The target is a DUF4829 domain-containing protein from Acetoanaerobium.

Target sequence: MENSEALKVLHHLEDLLKQEDNKAIYDLMTHDFKSRVGMDHYLRLEKYRLNLSLPLCLVHIYEASDEKMMLRVKQESKSDHESFANILFVKEEEMWKLSGVLT

Starting nanobody (VHH) binder, numbered sequentially along the chain: EVQLVESGGGLVQPGGSLTLSCAASGSIGDLDTVAWYRQAPGKKRELVAGIILGDIIIYMDSVKGRFTISRDNAKNSVYLQMNSLRAEDTAVYYCAAVRPDDGGINIELKYWGQGTLVTVSS

Predicted complex (target, then binder):
């Protein structure tokens, strides 16, 4: 439900990824993540780059509650087979924050 | 170290039901994400159902309404109840998991079982 809200969230993340604006992506992370990983550490290490290949196309919205959702996306694939990813969001202070990527 | 062992696979007719179980060594309550994947011959492994980051429950579209994932921390087990089975559900089903300490922003399921075969055939 609220496909337009999910699309806005996905498009925002995709725009930040296109721009390689890792500072803005960090600001999109949850409080829990930021409490464990500082900005300087986040920017420096490749393991914190999201496992997502642009462009992203929304396939399905999994809604656990009003404050938790997972977006299944089709992503670019180097092979003959389609590639998908699942992007997890939790709502903090009325804003959707990135919680994880599951592929 | 966590070890996962699947059971409950077998041969079933279309429309039938099976319950898959995944028993964990150690406390499964420590596992942040637990999921069932499946792999049919000649296809890539795909996520079927999961309990993600403690409480987000997800299902792939083709199984939604037919499959139910659950966990029982007292029995150290995760279950996949599969109803209204179809031929296209034929696959090896894998249980997979990660601890909170092992996880990062890119969720990498670290622990995998050996798989249990489900065959749906008339």

None of these binders has been made or assayed, so all structures and binding effects are predictions.

## Variant 1: L53D, I105F

L53D in CDR2 and I105F in CDR3 are together predicted to weaken binding relative to the starting design. Binder D53 keeps the leucine's contact with target L88 but trades packing on target S99 for a salt bridge to target K68. F105 stays in the largely hydrophobic pocket around target M29, F33, L50 and L98, but loses target Y48, while binder N106 loses its hydrogen bond to the target K47 backbone. The larger ring may displace the loop, although neither substitution is isolated.

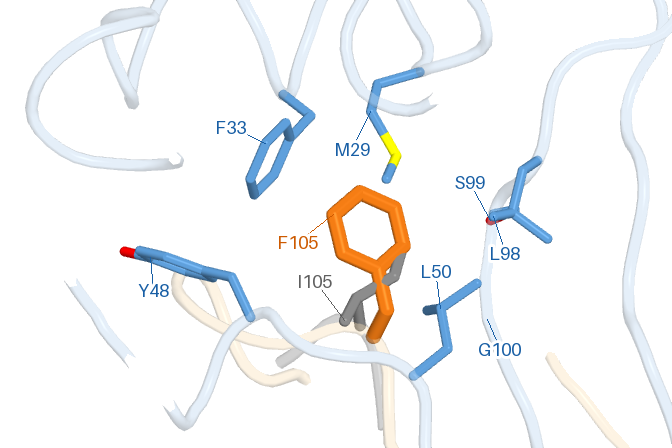
I105F beside target M29, F33, Y48 and L50, with the old side chain gray, the new one orange and target residues blue. Only one of the repeated predictions is pictured each time, with dashes for its possible hydrogen bonds; the text goes by what most predictions agree on, which may be fewer bonds.

## Variant 2: N106I

N106I, in CDR3, gives a poorer predicted binder than the starting design. The asparagine hydrogen-bonds to the backbone of target K47, R49 and N51 and rests against target L50 and N51. Isoleucine offers only nonpolar contact with target L50 and V101. This target loop probably needs a partner for its backbone groups, which an amide supplies and a hydrocarbon cannot.

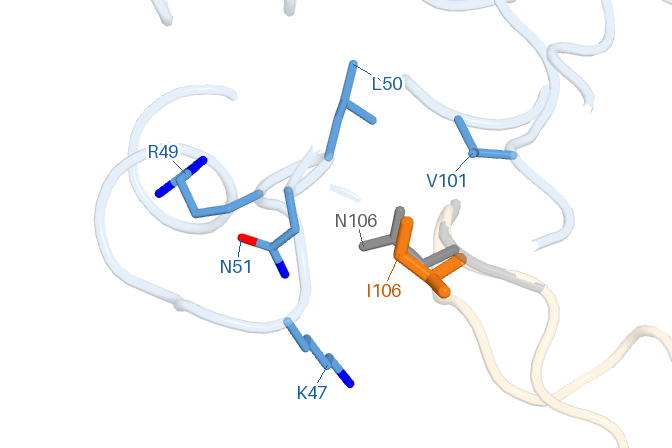
N106I beside target K47, R49, L50, N51 and V101.

## Variant 3: D55Q, I107L, L109M

D55Q in CDR2, with I107L and L109M in CDR3, leaves computed binding about the same. Q55 gives up the salt bridge to target K68 and only grazes it. L107 preserves the backbone hydrogen bond to target V101 and the packing against target V101 and L102, while M109 still meets target L102. These CDR3 positions appear to accept similar hydrophobic residues, but the starting design is kept.

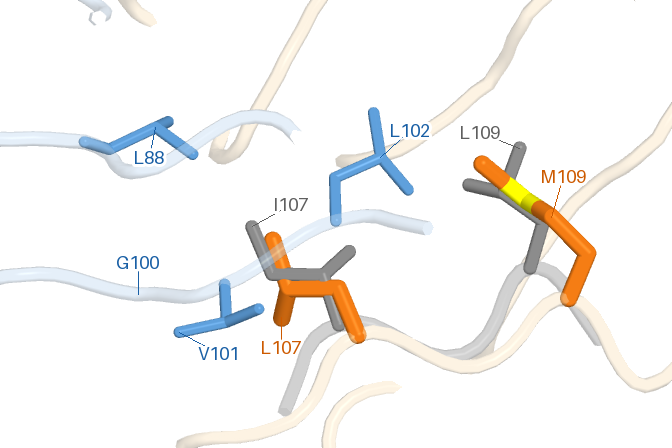
I107L and L109M near target L88, G100, V101 and L102.

## Variant 4: I52Y, Y59R, N106D

Combining I52Y and Y59R in CDR2 with N106D makes the nanobody far less likely to bind, by the model. Originally, I52 contacts target L88, the Y59 backbone hydrogen-bonds to target Y62, and N106 engages the target loop. The variant cannot be placed reliably, so its contacts are unknown. Aspartate lacks the donor group of asparagine, a plausible liability that cannot be separated from the other substitutions.

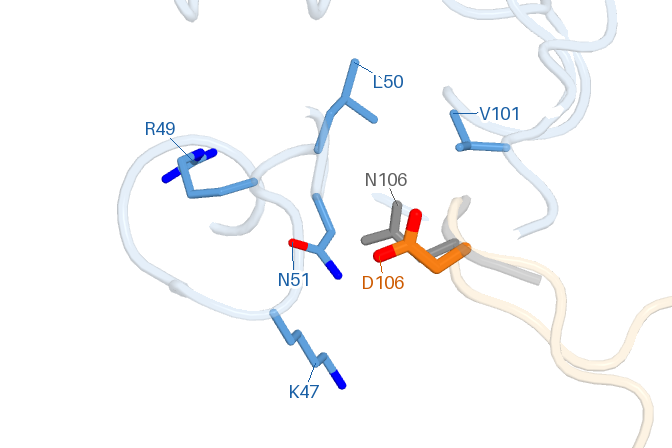
N106D with target K47, R49, L50, N51 and V101.

## Variant 5: L53M, Y59P, L109F

The variant carrying L53M, Y59P and L109F ranks about level with the starting design and is not retained. M53 keeps target S99 but loses target L88. P59 rests against target Y62 in place of the backbone hydrogen bond, and F109 contacts target L102 as leucine does. Binder I56 also loses target A64 and K68, and binder I58 loses target M70, suggesting that CDR2 packing has some latitude.

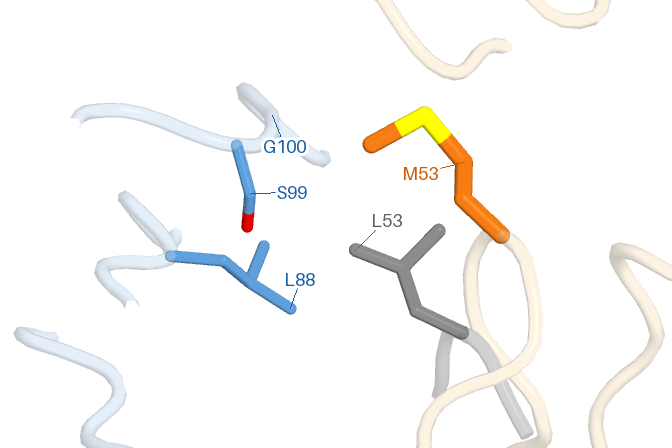
L53M beside target L88, S99 and G100.

## Variant 6: I58V

I58V, in CDR2, has little effect on predicted binding, and the starting design remains the best design so far. Isoleucine lies against target Y62 and M70, whereas the shorter valine reaches only M70. A smaller nonpolar side chain seems sufficient on these target strands.

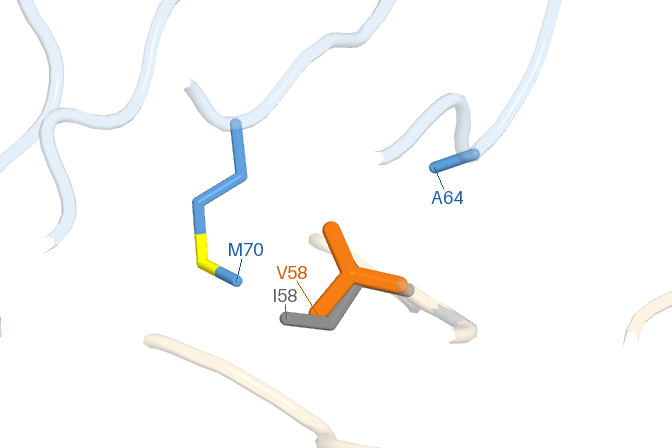
I58V near target A64 and M70, with the old binder superimposed on the new pose.

## Variant 7: D55E

With D55E, computed binding is essentially unchanged, so aspartate is kept. Glutamate maintains the salt bridge to target K68 and adds packing against the same lysine. Either acid can apparently reach the charge, and the extra methylene brings no clear benefit.

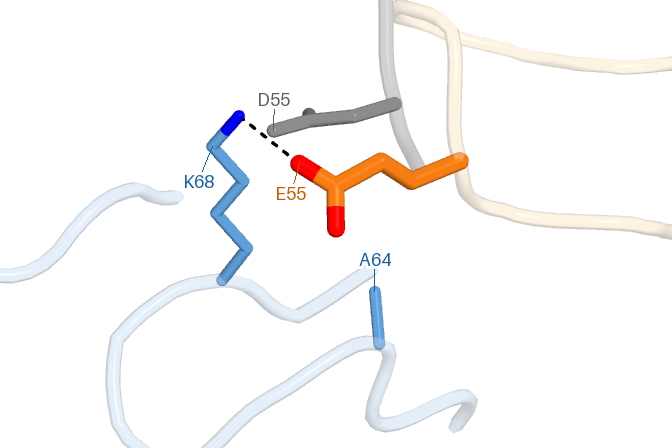
D55E beside target A64 and K68.

## Variant 8: D55L, I105H, N106E

D55L, I105H and N106E together are predicted to weaken binding greatly. No reliable binding mode emerges, so only the original contacts offer clues. Leucine cannot form the salt bridge to target K68, histidine is more polar than the isoleucine beside target M29 and F33, and glutamate cannot donate hydrogen bonds to the target backbone as N106 can. Any of these could contribute.

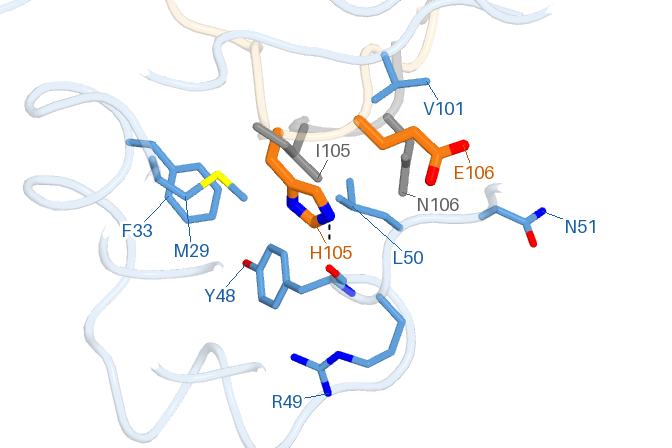
I105H and N106E with target M29, F33, Y48, R49, L50 and N51.

## Variant 9: I56T

I56T, in CDR2, is predicted to strengthen binding and gives the new best design so far. Isoleucine contacts target A64 and K68, while threonine retains only K68. Elsewhere, binder I107 gains a backbone hydrogen bond with the target T103 backbone. A smaller, more polar residue may suit the neighborhood of the lysine, although the local contacts do not readily explain the gain.

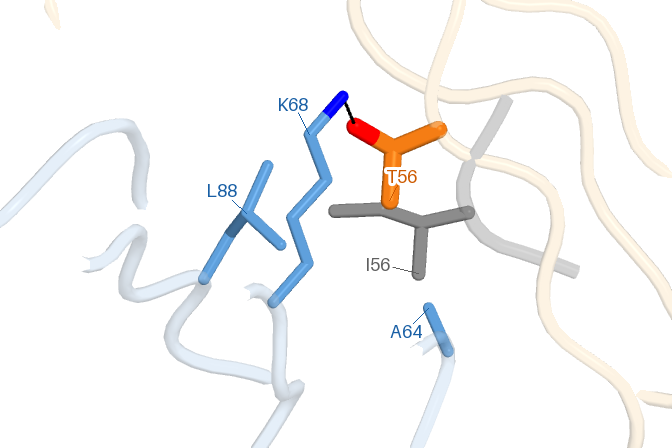
I56T beside target A64, K68 and L88.

## Variant 10: T56V, G103E, N106F

T56V, combined with G103E and N106F in CDR3, ranks far worse than the I56T design. V56 adds target L88 to the contact with target K68, and E103 forms a salt bridge to target K47 where glycine makes only glancing contacts. F106, however, replaces the asparagine's hydrogen bonds with packing against target L50 and V101, and binder I107 loses its bond to target T103. The resemblance to variant 2 makes N106F a likely contributor.

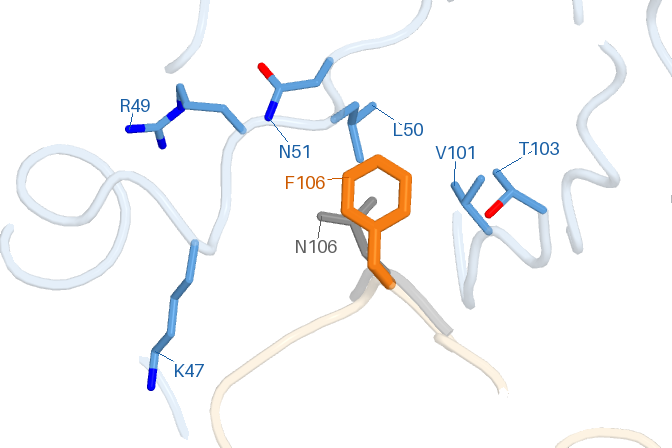
N106F near target K47, R49, L50, N51, V101 and T103.

## Variant 11: L53N

L53N leaves predicted binding about where it is in the I56T design, which is kept. In that design binder L53 rests against target S99, while asparagine only brushes target L88 and S99. The leucine's packing therefore seems to contribute little.

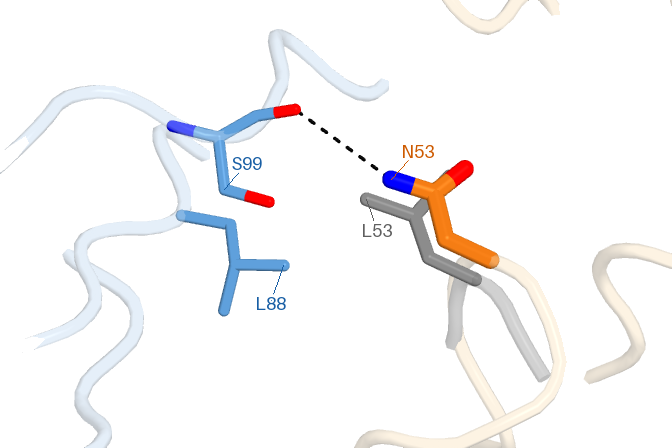
L53N beside target L88 and S99.

## Variant 12: I52F, I58D

With I52F and I58D, computed binding goes down sharply. Binder position 52 shifts from target L88 to target M70 and L102. D58 still contacts target Y62 and gains a hydrogen bond to it and a salt bridge to target R72, but loses target A64 and M70. Binder D55 loses its salt bridge, while binder I107 gains target G100. Placing a charge on a largely nonpolar patch may unsettle CDR2, although the substitutions are not separated here.

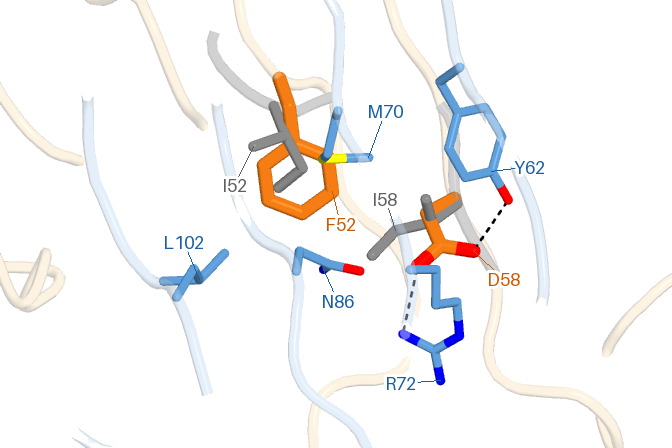
I58D and I52F near target Y62, M70, R72 and L102, with the old binder superimposed on the new pose.

## Variant 13: G29I, I52F, D102P

G29I in CDR1, I52F in CDR2 and D102P in CDR3 yield a better predicted binder, and all join I56T in the best design so far. F52 keeps target L88 and also reaches target L102. The P102 backbone hydrogen-bonds to target R36, which the aspartate only skims. Binder position 29 has no persistent target contact before or after. Broader hydrophobic coverage and a stiffer CDR3 are both plausible causes, but neither is isolated. F52 is evidently tolerable, which points toward I58D, or its pairing with F52, as the problem in variant 12.

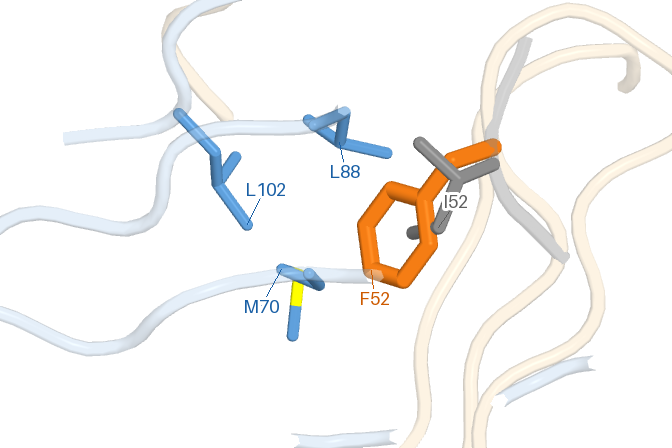
I52F beside target M70, L88 and L102.

## Variant 14: L53N, L109F

Adding L53N and L109F makes binding more likely, by the model, and both are carried forward. N53 replaces packing against target S99 with a hydrogen bond to its backbone, and F109 maintains the contact with target L102. Binder D101 gains a salt bridge to target K47 as binder P102 loses its bond to target R36. Both substitutions appear in earlier neutral variants (11 and 5), so the benefit may depend on their pairing or on the newer background, including the adjacent binder F52.

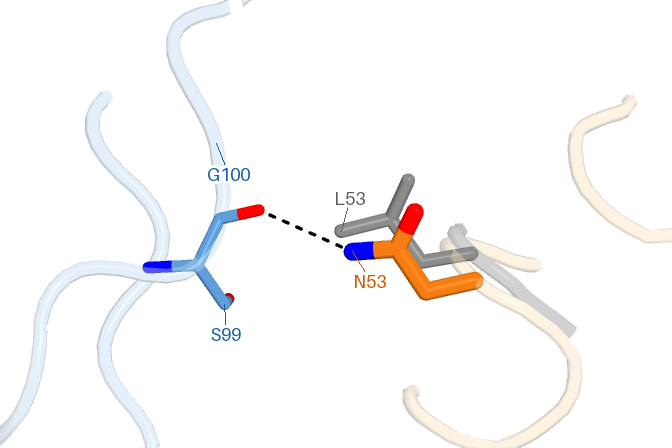
L53N beside target S99 and G100.

## Variant 15: D101P, G103Y, I105T

The CDR3 substitutions D101P, G103Y and I105T give a far poorer predicted binder than variant 14. P101 forfeits the salt bridge to target K47, and Y103 finds no lasting contact. T105 keeps the backbone bond to target V101 and touches target M29, F33 and L98, but loses target Y48, L50, S99 and G100. New contacts from binder N53 and I107 to target S99 and G100, respectively, do not compensate. An underfilled pocket and the missing charge pair probably both matter.

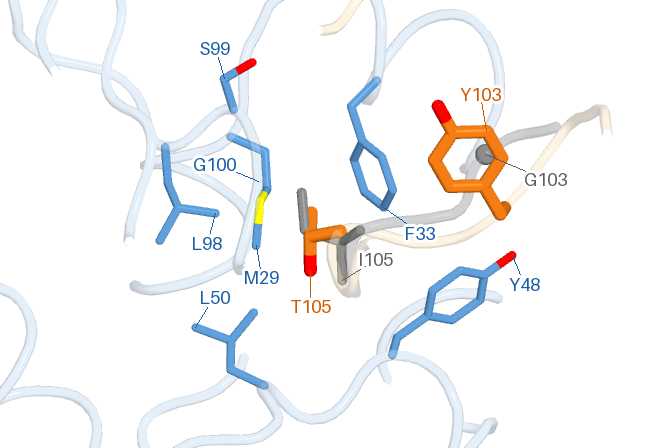
I105T and G103Y with target M29, F33, Y48, L50 and L98.

## Variant 16: D55Y, G103W

D55Y with G103W ranks worse than the best design so far. Y55 makes only marginal contact with target K68, losing the aspartate's salt bridge and backbone hydrogen bond. W103 settles against target R36 and V37, which glycine scarcely reaches. Binder N53 and P102 gain hydrogen bonds to target S99 and R36, respectively, but binder D101 loses its salt bridge to target K47. The added packing may be too little to offset the lost charge pairing.

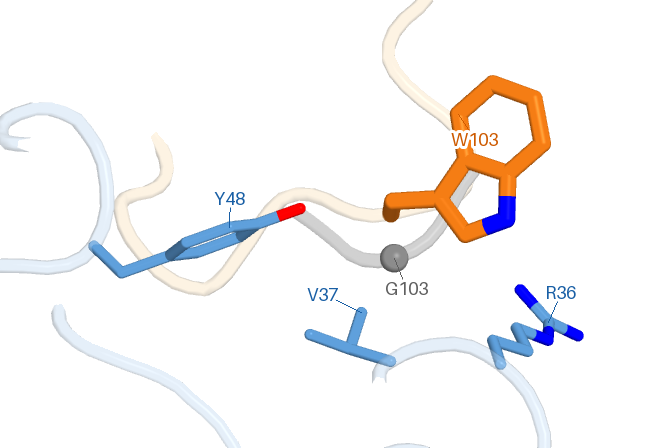
G103W beside target R36, V37 and Y48.

## Variant 17: I57W, D101Y, I107F

I57W in CDR2, together with D101Y and I107F, is predicted to weaken binding. Either residue at binder position 57 only grazes target A64. Y101 turns the salt bridge with target K47 into a hydrogen bond. F107 keeps the backbone pairing with target V101 and extends it to target T103, but its packing moves from target L102 to G100. The cost may lie in the lost charge or the lost leucine contact.

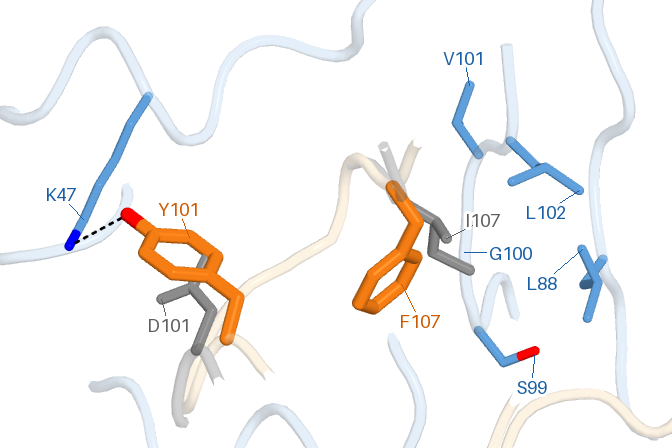
I107F and D101Y near target K47, G100, V101 and L102.

## Variant 18: F52I, R99E, N106L

With F52I and the CDR3 substitutions R99E and N106L, computed binding falls steeply. I52 keeps target L88 but loses target L102, and binder position 99 still has no stable contact. L106 touches only target V101, abandoning the asparagine's hydrogen bonds. The salt bridges of binder D55 and D101 and the hydrogen bond of binder N53 also disappear, while binder L47, M60 and P102 pick up contacts. This suggests a shifted interface, with the loss of N106 again a likely factor.

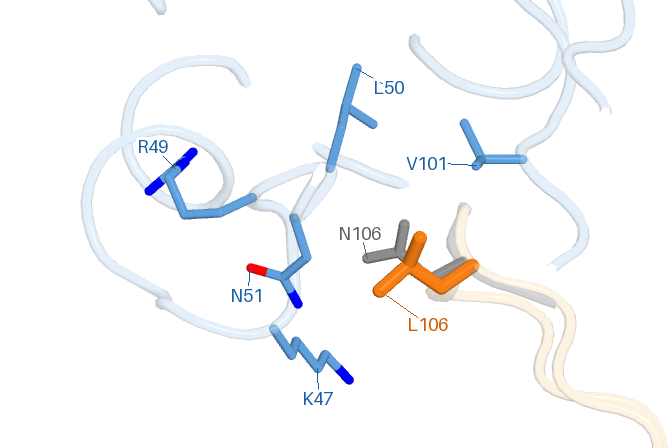
N106L beside target K47, R49, L50, N51 and V101.

## Variant 19: N53Y

N53Y alone ranks far worse than the best design so far. Tyrosine gives up the hydrogen bond to the target S99 backbone and instead packs against and hydrogen-bonds to target D32 and R36. Binder P102 regains its bond to target R36, but binder D55 loses its salt bridge to target K68. Since leucine and methionine are tolerated here in earlier backgrounds, the bulky, rigid ring may be pulling CDR2 out of position.

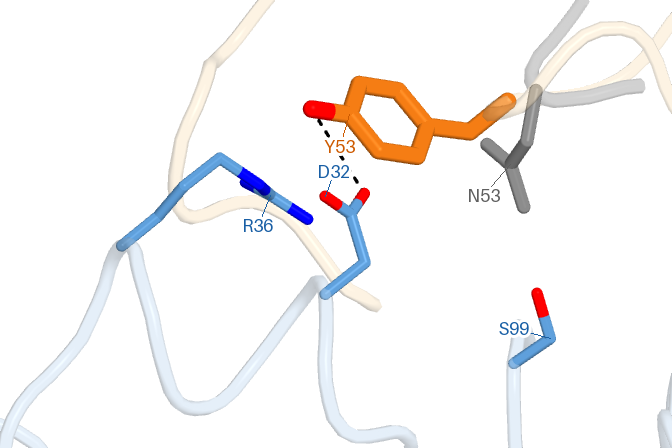
N53Y beside target D32, R36 and S99.

## Final design

Variant 14 is the best design overall, carrying G29I, I52F, L53N, I56T, D102P and L109F. It is a far better predicted binder than the starting design, and its interface is modelled with confidence.

Final sequence: EVQLVESGGGLVQPGGSLTLSCAASGSIIDLDTVAWYRQAPGKKRELVAGIFNGDTIIYMDSVKGRFTISRDNAKNSVYLQMNSLRAEDTAVYYCAAVRPDPGGINIEFKYWGQGTLVTVSS

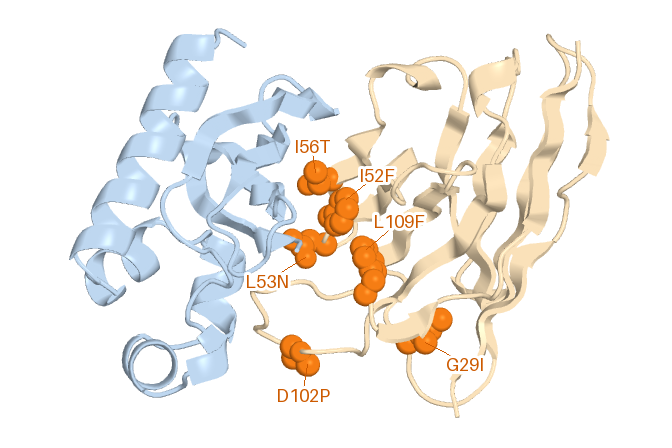
The final complex, with the target pale blue, the binder pale orange and side chains that differ from the start as orange spheres.

## What the target wants from a binder

The predictions favor a CDR3 anchored by I105 and N106. Isoleucine fills the pocket around target M29, F33, Y48 and L50, while asparagine hydrogen-bonds to the backbone of target K47, R49 and N51. Every variant replacing either ranks worse, although only position 106 is changed alone. The backbones of binder I105 and I107 pair with target V101, and hydrophobic residues at binder positions 52, 107 and 109 cover target L88 and L102.

In CDR2, the favored combination is F52, compact polar residues at 53 and 56, and isoleucine or valine at 58. Acidic residues at binder positions 55 and 101 complement target K68 and K47, although one variant loses the charge at 55 without a net penalty. Binder framework residues D61 and K64 add hydrogen bonds to target H60 and E63, but are never varied.

The predictions most directly disfavor isoleucine at binder position 106 and tyrosine at 53. Combined substitutions also argue, less firmly, against other hydrophobic or acidic residues at 106, polar or aromatic residues at 105, aspartate at 58, and larger residues in place of G103.